Scientist: Which surface of the target, a HAD family hydrolase from Myroides, does this 63-residue minibinder cover?

The target is: MRVSFDFDGTLTEAEVAQYAKELTNKGIDVFIVTGRYNELLCAMNGGGSNDDLFLLADKIGITHKHIIFTNRADKSYTIGGSGLIWHLDDDLNALNDINRYSDVKGIWIGEDNWKEQCDKLIKEASI

The starting binder is: VMTFAELLRKIERIGEALGRQAEAESAGLGEEARARIFFEALLDYFDQSRKEFFEWRRAVAAP

Predicted complex (target, then binder):
Amino acid sequence: MRVSFDFDGTLTEAEVAQYAKELTNKGIDVFIVTGRYNELLCAMNGGGSNDDLFLLADKIGITHKHIIFTNRADKSYTIGGSGLIWHLDDDLNALNDINRYSDVKGIWIGEDNWKEQCDKLIKEASI
Amino acid sequence: VMTFAELLRKIERIGEALGRQAEAESAGLGEEARARIFFEALLDYFDQSRKEFFEWRRAVAAP
């Protein structure tokens, strides 16, 4: 079973990071899907670092192979057909594109019940 | 030690090879299975590209 989180404004929140860690401990394949530039583009542009992201992934137990940098491209094109059941994000425009152009359910972290929505979809997929 | 430009060309060739493998593996399969195969190829591409970059950066920084 596969799920994904945005990093900035999502996994950077302590409650969200704890939830992602709990899912990893349950044997769920947790991905990070971020619009950040990858290491190559950071080097080309002479700045920026993803050290914070890699450190958090290590704390949560997310394998670095499951970290996807879209280099500012739309997430919907990257994750469509991936087997991800949901993607949690703070960016409504990205979520609208995901819900419109992919089979992945976009969930907004600003919803009071975002965790219930995530858990509901996990239960439905596990049946 | 290869140049950064040579590194980028190597990474491009890795992507082309993984794409050709995914196309061959998915030939004649349904849309869902094909999409899944290409997604796995994408994950392999990111993983291999990251490893190549870190090896190159380490080699360039060595005294």

Colleague: It covers a patch of strands and the loops and helices beside them. The binder's second helix lies across target F31 and I68, with the positively charged target residues R2 and K65 nearby. Its first helix meets a target helix at L40 and M44. All structures and binding outcomes here are computational estimates, and none has been measured.

Scientist: What happens in the first trial, with R36N in the binder's second helix?

Colleague: Predicted binding is greatly reduced. R36 hydrogen-bonds to the backbone of target G81 and rests against target S82, whereas the variant cannot be placed with confidence. Asparagine may be too short to reach that loop. The starting design remains the parent, the best so far, on which the next swap is made.

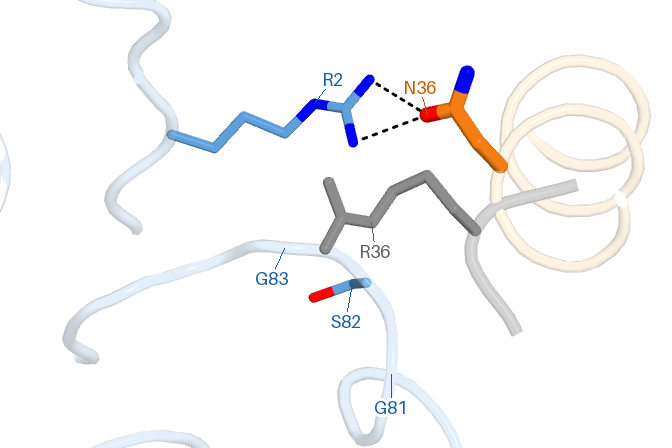
Binder swap R36N, with the old side chain in gray, the new one in orange, and target R2, G81, S82 and G83 in blue. Throughout, dashed lines are the polar contacts of just the one model drawn; the text counts only contacts that most of the models share.

Scientist: And E40D, one turn along?

Colleague: It comes out ahead in the prediction and becomes the parent. Both acids form a salt bridge with target R2, so the contacts don't explain the shorter one's advantage.

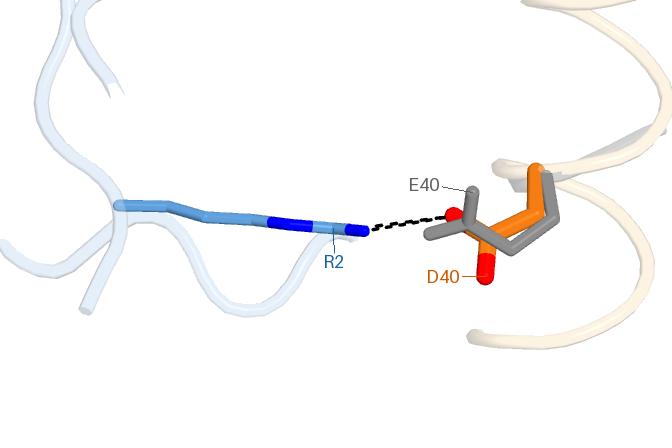
Binder swap E40D beside target R2.

Scientist: How does I11V+D47N+R50W fare?

Colleague: It falls far behind in the prediction, with no reliable pose. In the parent, I11 grazes target L40 and D47 lies against target K65. R50 contacts target F54 and hydrogen-bonds to the backbone of target H64 and I67. A bulky tryptophan may fit that polar spot poorly, but the trial cannot separate the three swaps.

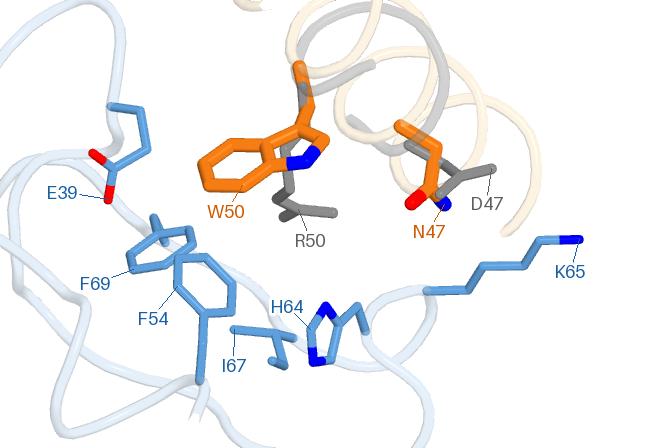
Binder swaps R50W and D47N with target E39, F54, H64, K65, I67 and F69.

Scientist: What about R50N alone?

Colleague: Predicted binding is essentially unchanged, so the parent keeps R50. Asparagine gives up the backbone hydrogen bonds and only brushes target E39, F54 and F69. Elsewhere, binder R57 gains a salt bridge with target D51 and binder F4 reaches target A43, while binder F53 loses target L40. These gains and losses may cancel.

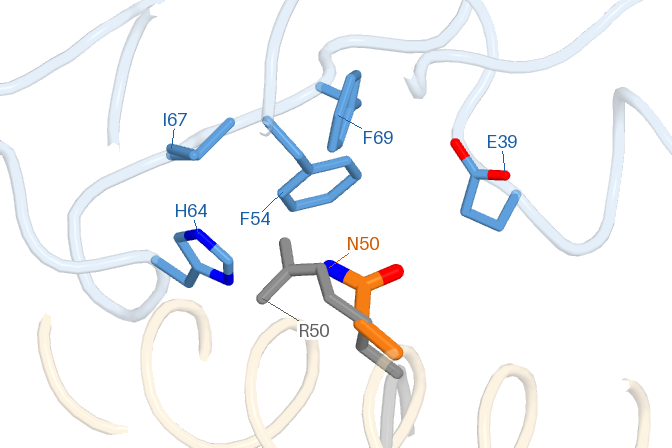
Binder swap R50N among target E39, F54, H64, I67 and F69.

Scientist: What does A35Y+D47Q+F54Y do?

Colleague: It is predicted to be very harmful. The parent sets A35 against target G81, D47 against target K65 and its own F54 against target E39, but the variant has no convincing placement. Tyrosine might crowd the loop where alanine fits, though any of the swaps could be responsible.

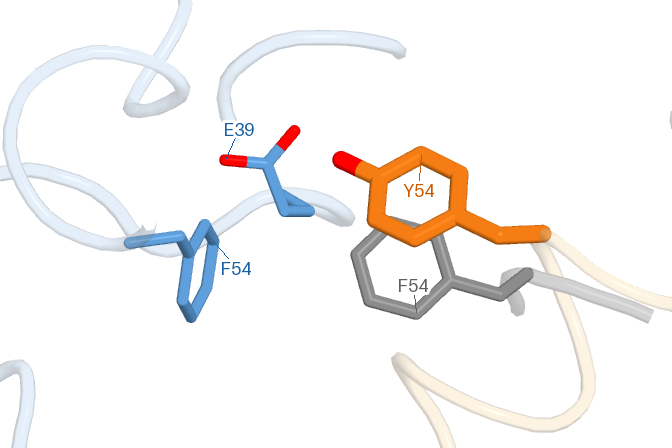
Binder swap F54Y, laid onto the parent's pose, with target E39 and F54.

Scientist: And R50L?

Colleague: Predicted binding is sharply reduced, and no dependable complex emerges. Leucine's side chain cannot make arginine's hydrogen bonds to the backbone of target H64 and I67. Yet asparagine loses those harmlessly, so a likelier explanation is that this spot prefers a polar side chain to a greasy one.

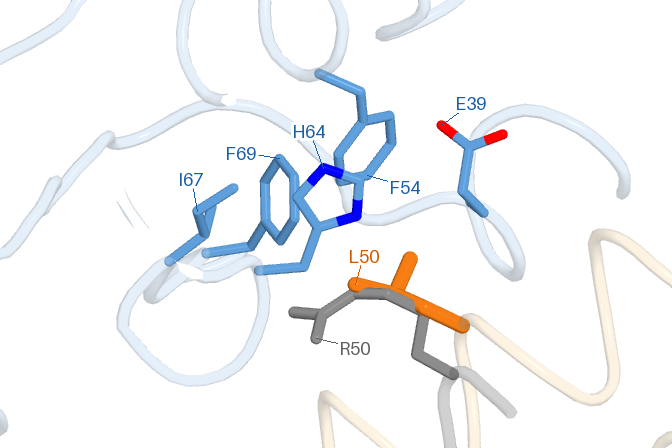
Binder swap R50L with target E39, F54, H64, I67 and F69.

Scientist: How about F39L, earlier in that helix?

Colleague: That comes out far behind in the prediction. Binder F39 sits against target F31, I68 and S82, and with leucine the binder's position becomes uncertain. Since leucine is also hydrophobic, the ring's size and flat shape probably matter for covering these strands.

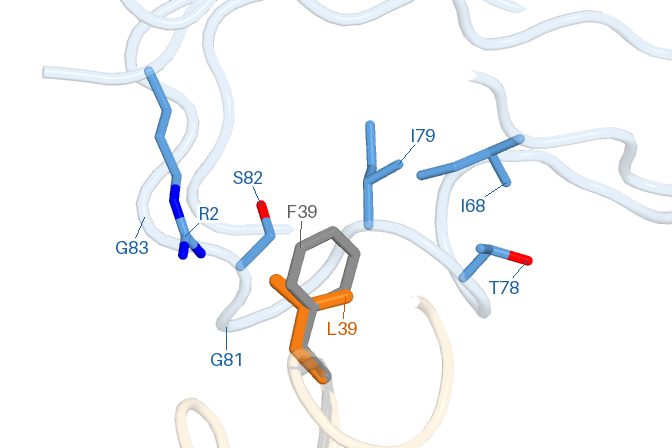
Binder swap F39L, laid onto the parent's pose, with target residues including I68, I79, G81 and S82.

Scientist: Where does D40Q+D47Q+F54K land?

Colleague: Far behind the parent in the prediction, without a trustworthy pose. Glutamine removes the charge that pairs binder D40 with target R2, and likewise the charge beside target K65. Lysine replaces the ring lying against target E39. Losing acids opposite positive residues is a plausible cause, but no swap is isolated.

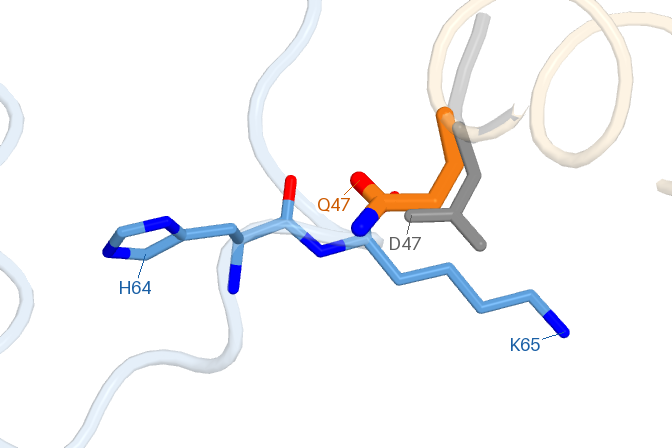
Binder swap D47Q, overlaid on the parent's pose, near target H64 and K65.

Scientist: And the trial with A35L+D40K+F53Q?

Colleague: Predicted binding is greatly reduced, and the model finds no clear arrangement. Leucine adds bulk by target G81, lysine puts a positive charge where an acid pairs with target R2, and glutamine replaces a ring covering target E39, L40 and A43. Each could hurt, and their shares are unknown.

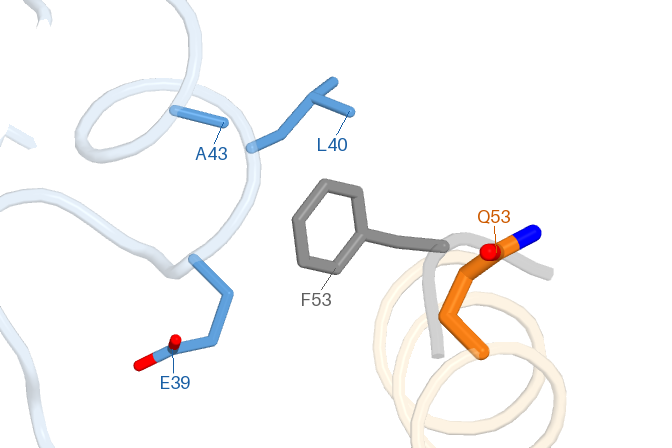
Binder swap F53Q, laid onto the parent's pose, with target E39, L40 and A43.

Scientist: What comes of F4S+L8I+D47V, which spans both helices?

Colleague: The combination is predicted to be severely harmful. In the parent, F4 touches target L40 and M44, L8 joins it on target L40, and D47 meets target K65. The variant cannot be positioned reliably. Serine may leave the hydrophobic face of that target helix uncovered, although the two beta-branched replacements could also strain the binder's helices.

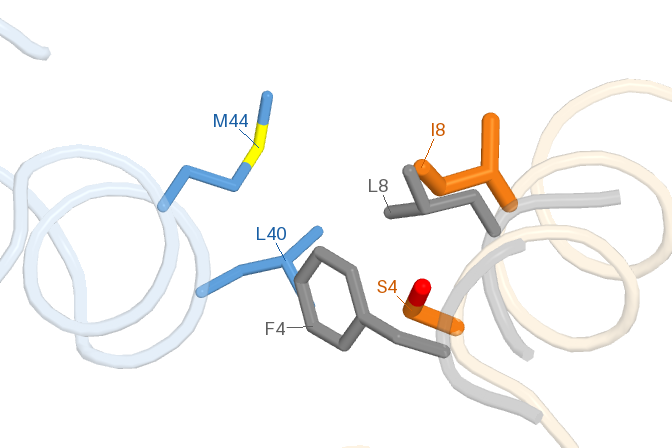
Binder swaps L8I and F4S, overlaid on the parent's pose, with target L40 and M44.

Scientist: What about D44Q, midway along the second helix?

Colleague: Predicted binding is heavily reduced. D44 forms a salt bridge with target K65, which neutral glutamine cannot do, and no credible pose remains. As a single swap, this suggests that the charge pair matters.

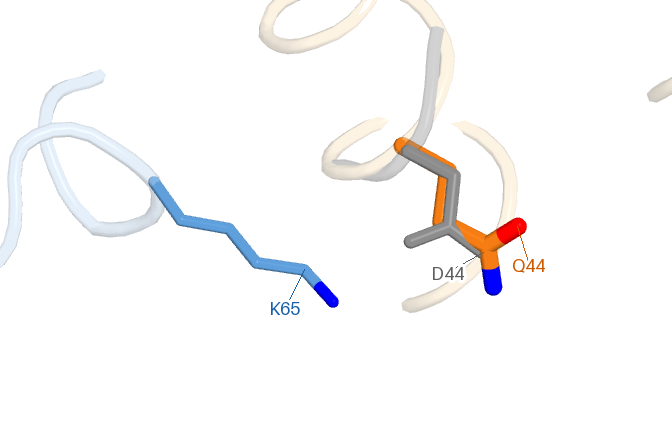
Binder swap D44Q, laid onto the parent's pose, beside target K65.

Scientist: And F46Q?

Colleague: It comes out far ahead in the prediction. Phenylalanine rests on target I68, while glutamine hydrogen-bonds to the backbone of target F69. The strand seems to offer a backbone partner that an amide can satisfy and a phenyl ring cannot. The parent now carries E40D+F46Q.

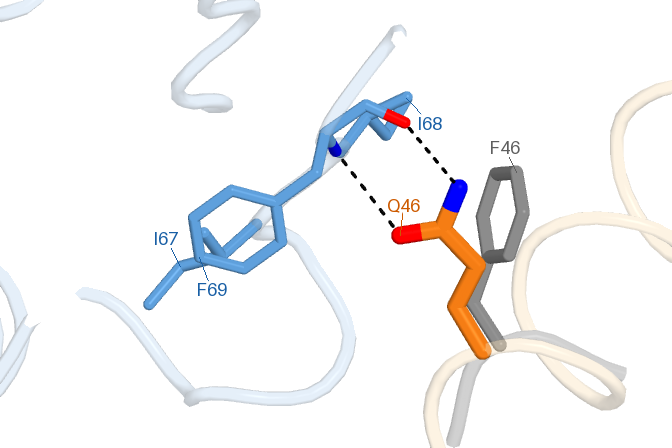
Binder swap F46Q alongside target I67, I68 and F69.

Scientist: How does I11L+L42D+D44E compare with that?

Colleague: Predicted binding is reduced, so the parent stays. Binder position 11 still contacts target L40, and position 42 still skims target I68 and T78. E44, however, loses the salt bridge with target K65 and finds no steady partner. Binder K51 now lies near that same lysine, like charge against like, and binder Q46 gains contact with target I68. The lost bridge is a reasonable suspect given D44Q, though it isn't isolated here.

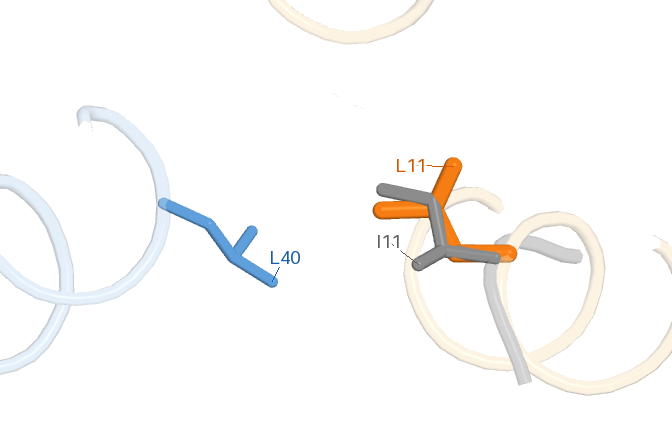
Binder swap I11L next to target L40.

Scientist: What does R36W do?

Colleague: It is predicted to be strongly harmful. In this parent, R36 hydrogen-bonds to the backbone of target G81 and S82, despite sitting near the positive target R2. Tryptophan lies against target R2, S82 and G83 without those bonds, and binder F39 also picks up target R2. Packing apparently doesn't make up for a flexible polar side chain at this loop.

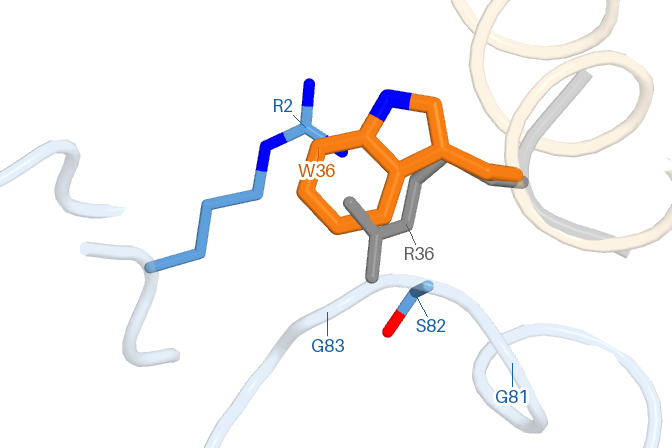
Binder swap R36W with target R2, G81, S82 and G83.

Scientist: And D40E+L42M+R50N?

Colleague: Predicted binding is improved, and all three pass into the new parent. E40 keeps the salt bridge with target R2. M42 settles onto target I68, which leucine only grazes. N50 keeps contact with target F54 but drops arginine's backbone bonds. Binder R57 gains a bridge to target D51 and binder F39 reaches target G81, while binder A35 leaves target G81 and binder R36 leaves target S82.

Methionine is a tempting explanation, since earlier predictions favor aspartate at 40 and are indifferent to R50N. But those trials use other parents, and L42M is never tried alone, so the credit goes to the combination.

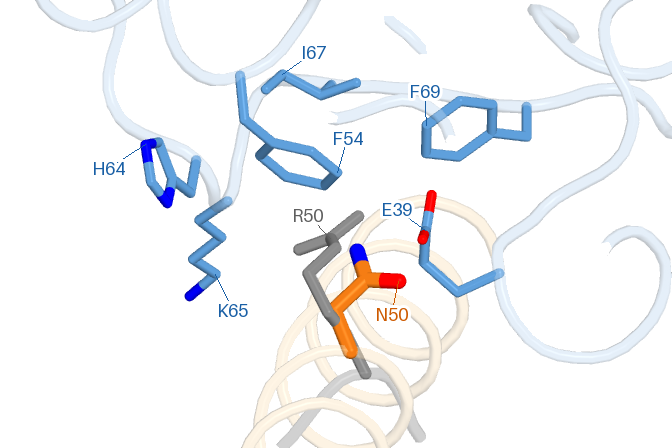
Binder swap R50N with target E39, F54, H64, K65, I67 and F69.

Scientist: What about F54M, toward the binder's C-terminus?

Colleague: It comes out behind in the prediction. Methionine touches target E39 and F54 just as phenylalanine does, and binder R57 even adds a salt bridge with target E39. The contacts don't account for the loss, though a rigid ring may fill the space better.

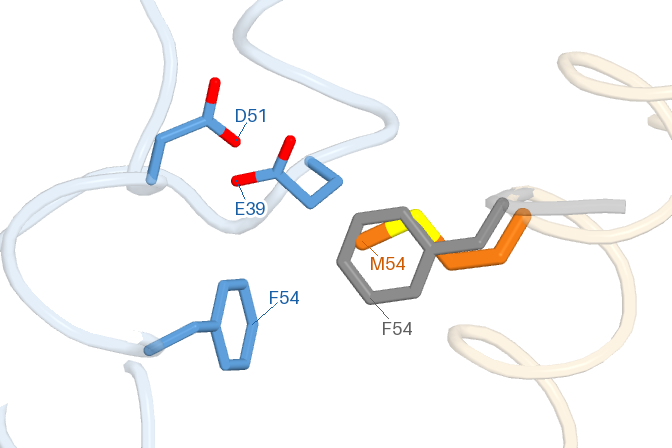
Binder swap F54M near target E39, D51 and F54.

Scientist: How does Q46R fare?

Colleague: Predicted binding is greatly reduced. Arginine still hydrogen-bonds to the backbone of target F69, but binder M42 loses its contact with target I68. The bond alone therefore seems insufficient, and arginine's length or charge may disturb the packing next door.

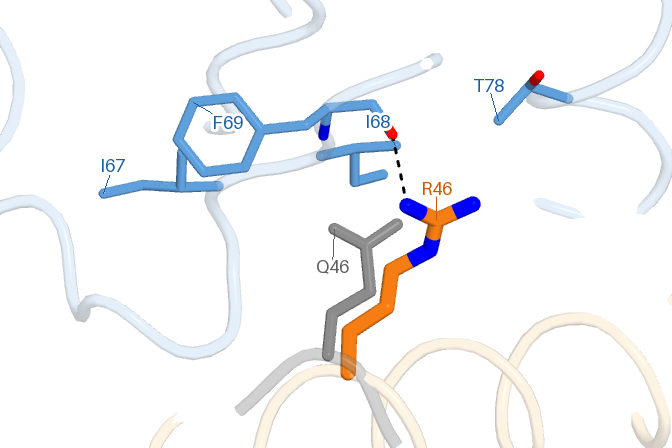
Binder swap Q46R with target I67, I68, F69 and T78.

Scientist: And R36Q?

Colleague: It is predicted to be harmless, with no clear gain, so the parent keeps R36. Glutamine rests against target G81 without arginine's hydrogen bond to it, but also removes the like-charge approach to target R2. Those effects may balance. Its extra reach could explain why it does better than asparagine, although the parents differ.

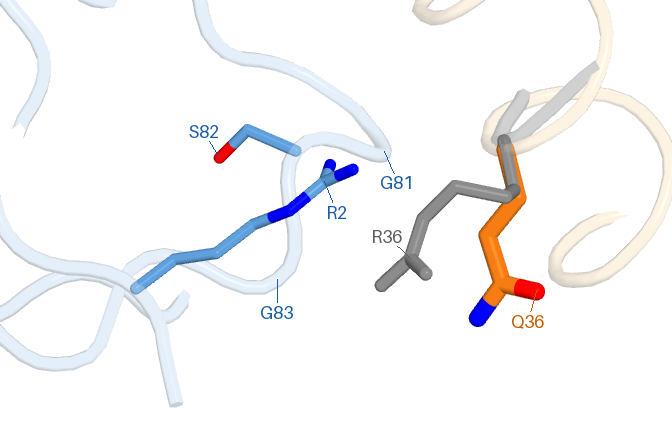
Binder swap R36Q beside target R2, G81, S82 and G83.

Scientist: Which design is best overall?

Colleague: The one carrying L42M+F46Q+R50N relative to the start, with position 40 back at glutamate. It comes out far ahead of the starting design in the prediction, and its interface is modelled with confidence.

Its sequence is: VMTFAELLRKIERIGEALGRQAEAESAGLGEEARARIFFEAMLDYQDQSNKEFFEWRRAVAAP

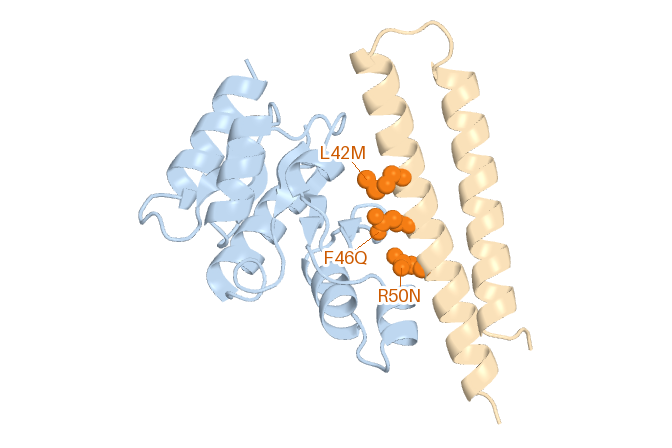
The whole final complex, with the target in pale blue, the binder in pale orange, and binder M42, Q46 and N50 as orange spheres.

Scientist: So what does this target want from a binder?

Colleague: The predictions favor a hydrophobic center with well-placed polar groups around it. Binder F39, M42 and L43 cover the strands around target I68, with phenylalanine much preferred to leucine at 39. Beside them, glutamine at binder 46 reaches the backbone of target F69 and does far better than phenylalanine or arginine.

They also favor acids opposite the target's positive charges: aspartate or glutamate at binder 40 for target R2, and aspartate at binder 44 for target K65. Binder 36 suits a long polar side chain, arginine or glutamine, and binder 50 accepts arginine or asparagine. At binder 54, phenylalanine is preferred to methionine. Binder F4, L8, I11 and F53 cover the helix around target L40, and binder D47 lies against target K65, but these change only in combinations, so their individual needs are less certain.

The predictions argue against asparagine or tryptophan at binder 36, leucine at 50, and removing the charge at 44. A larger or greasier side chain is no sure gain where this target presents its backbone.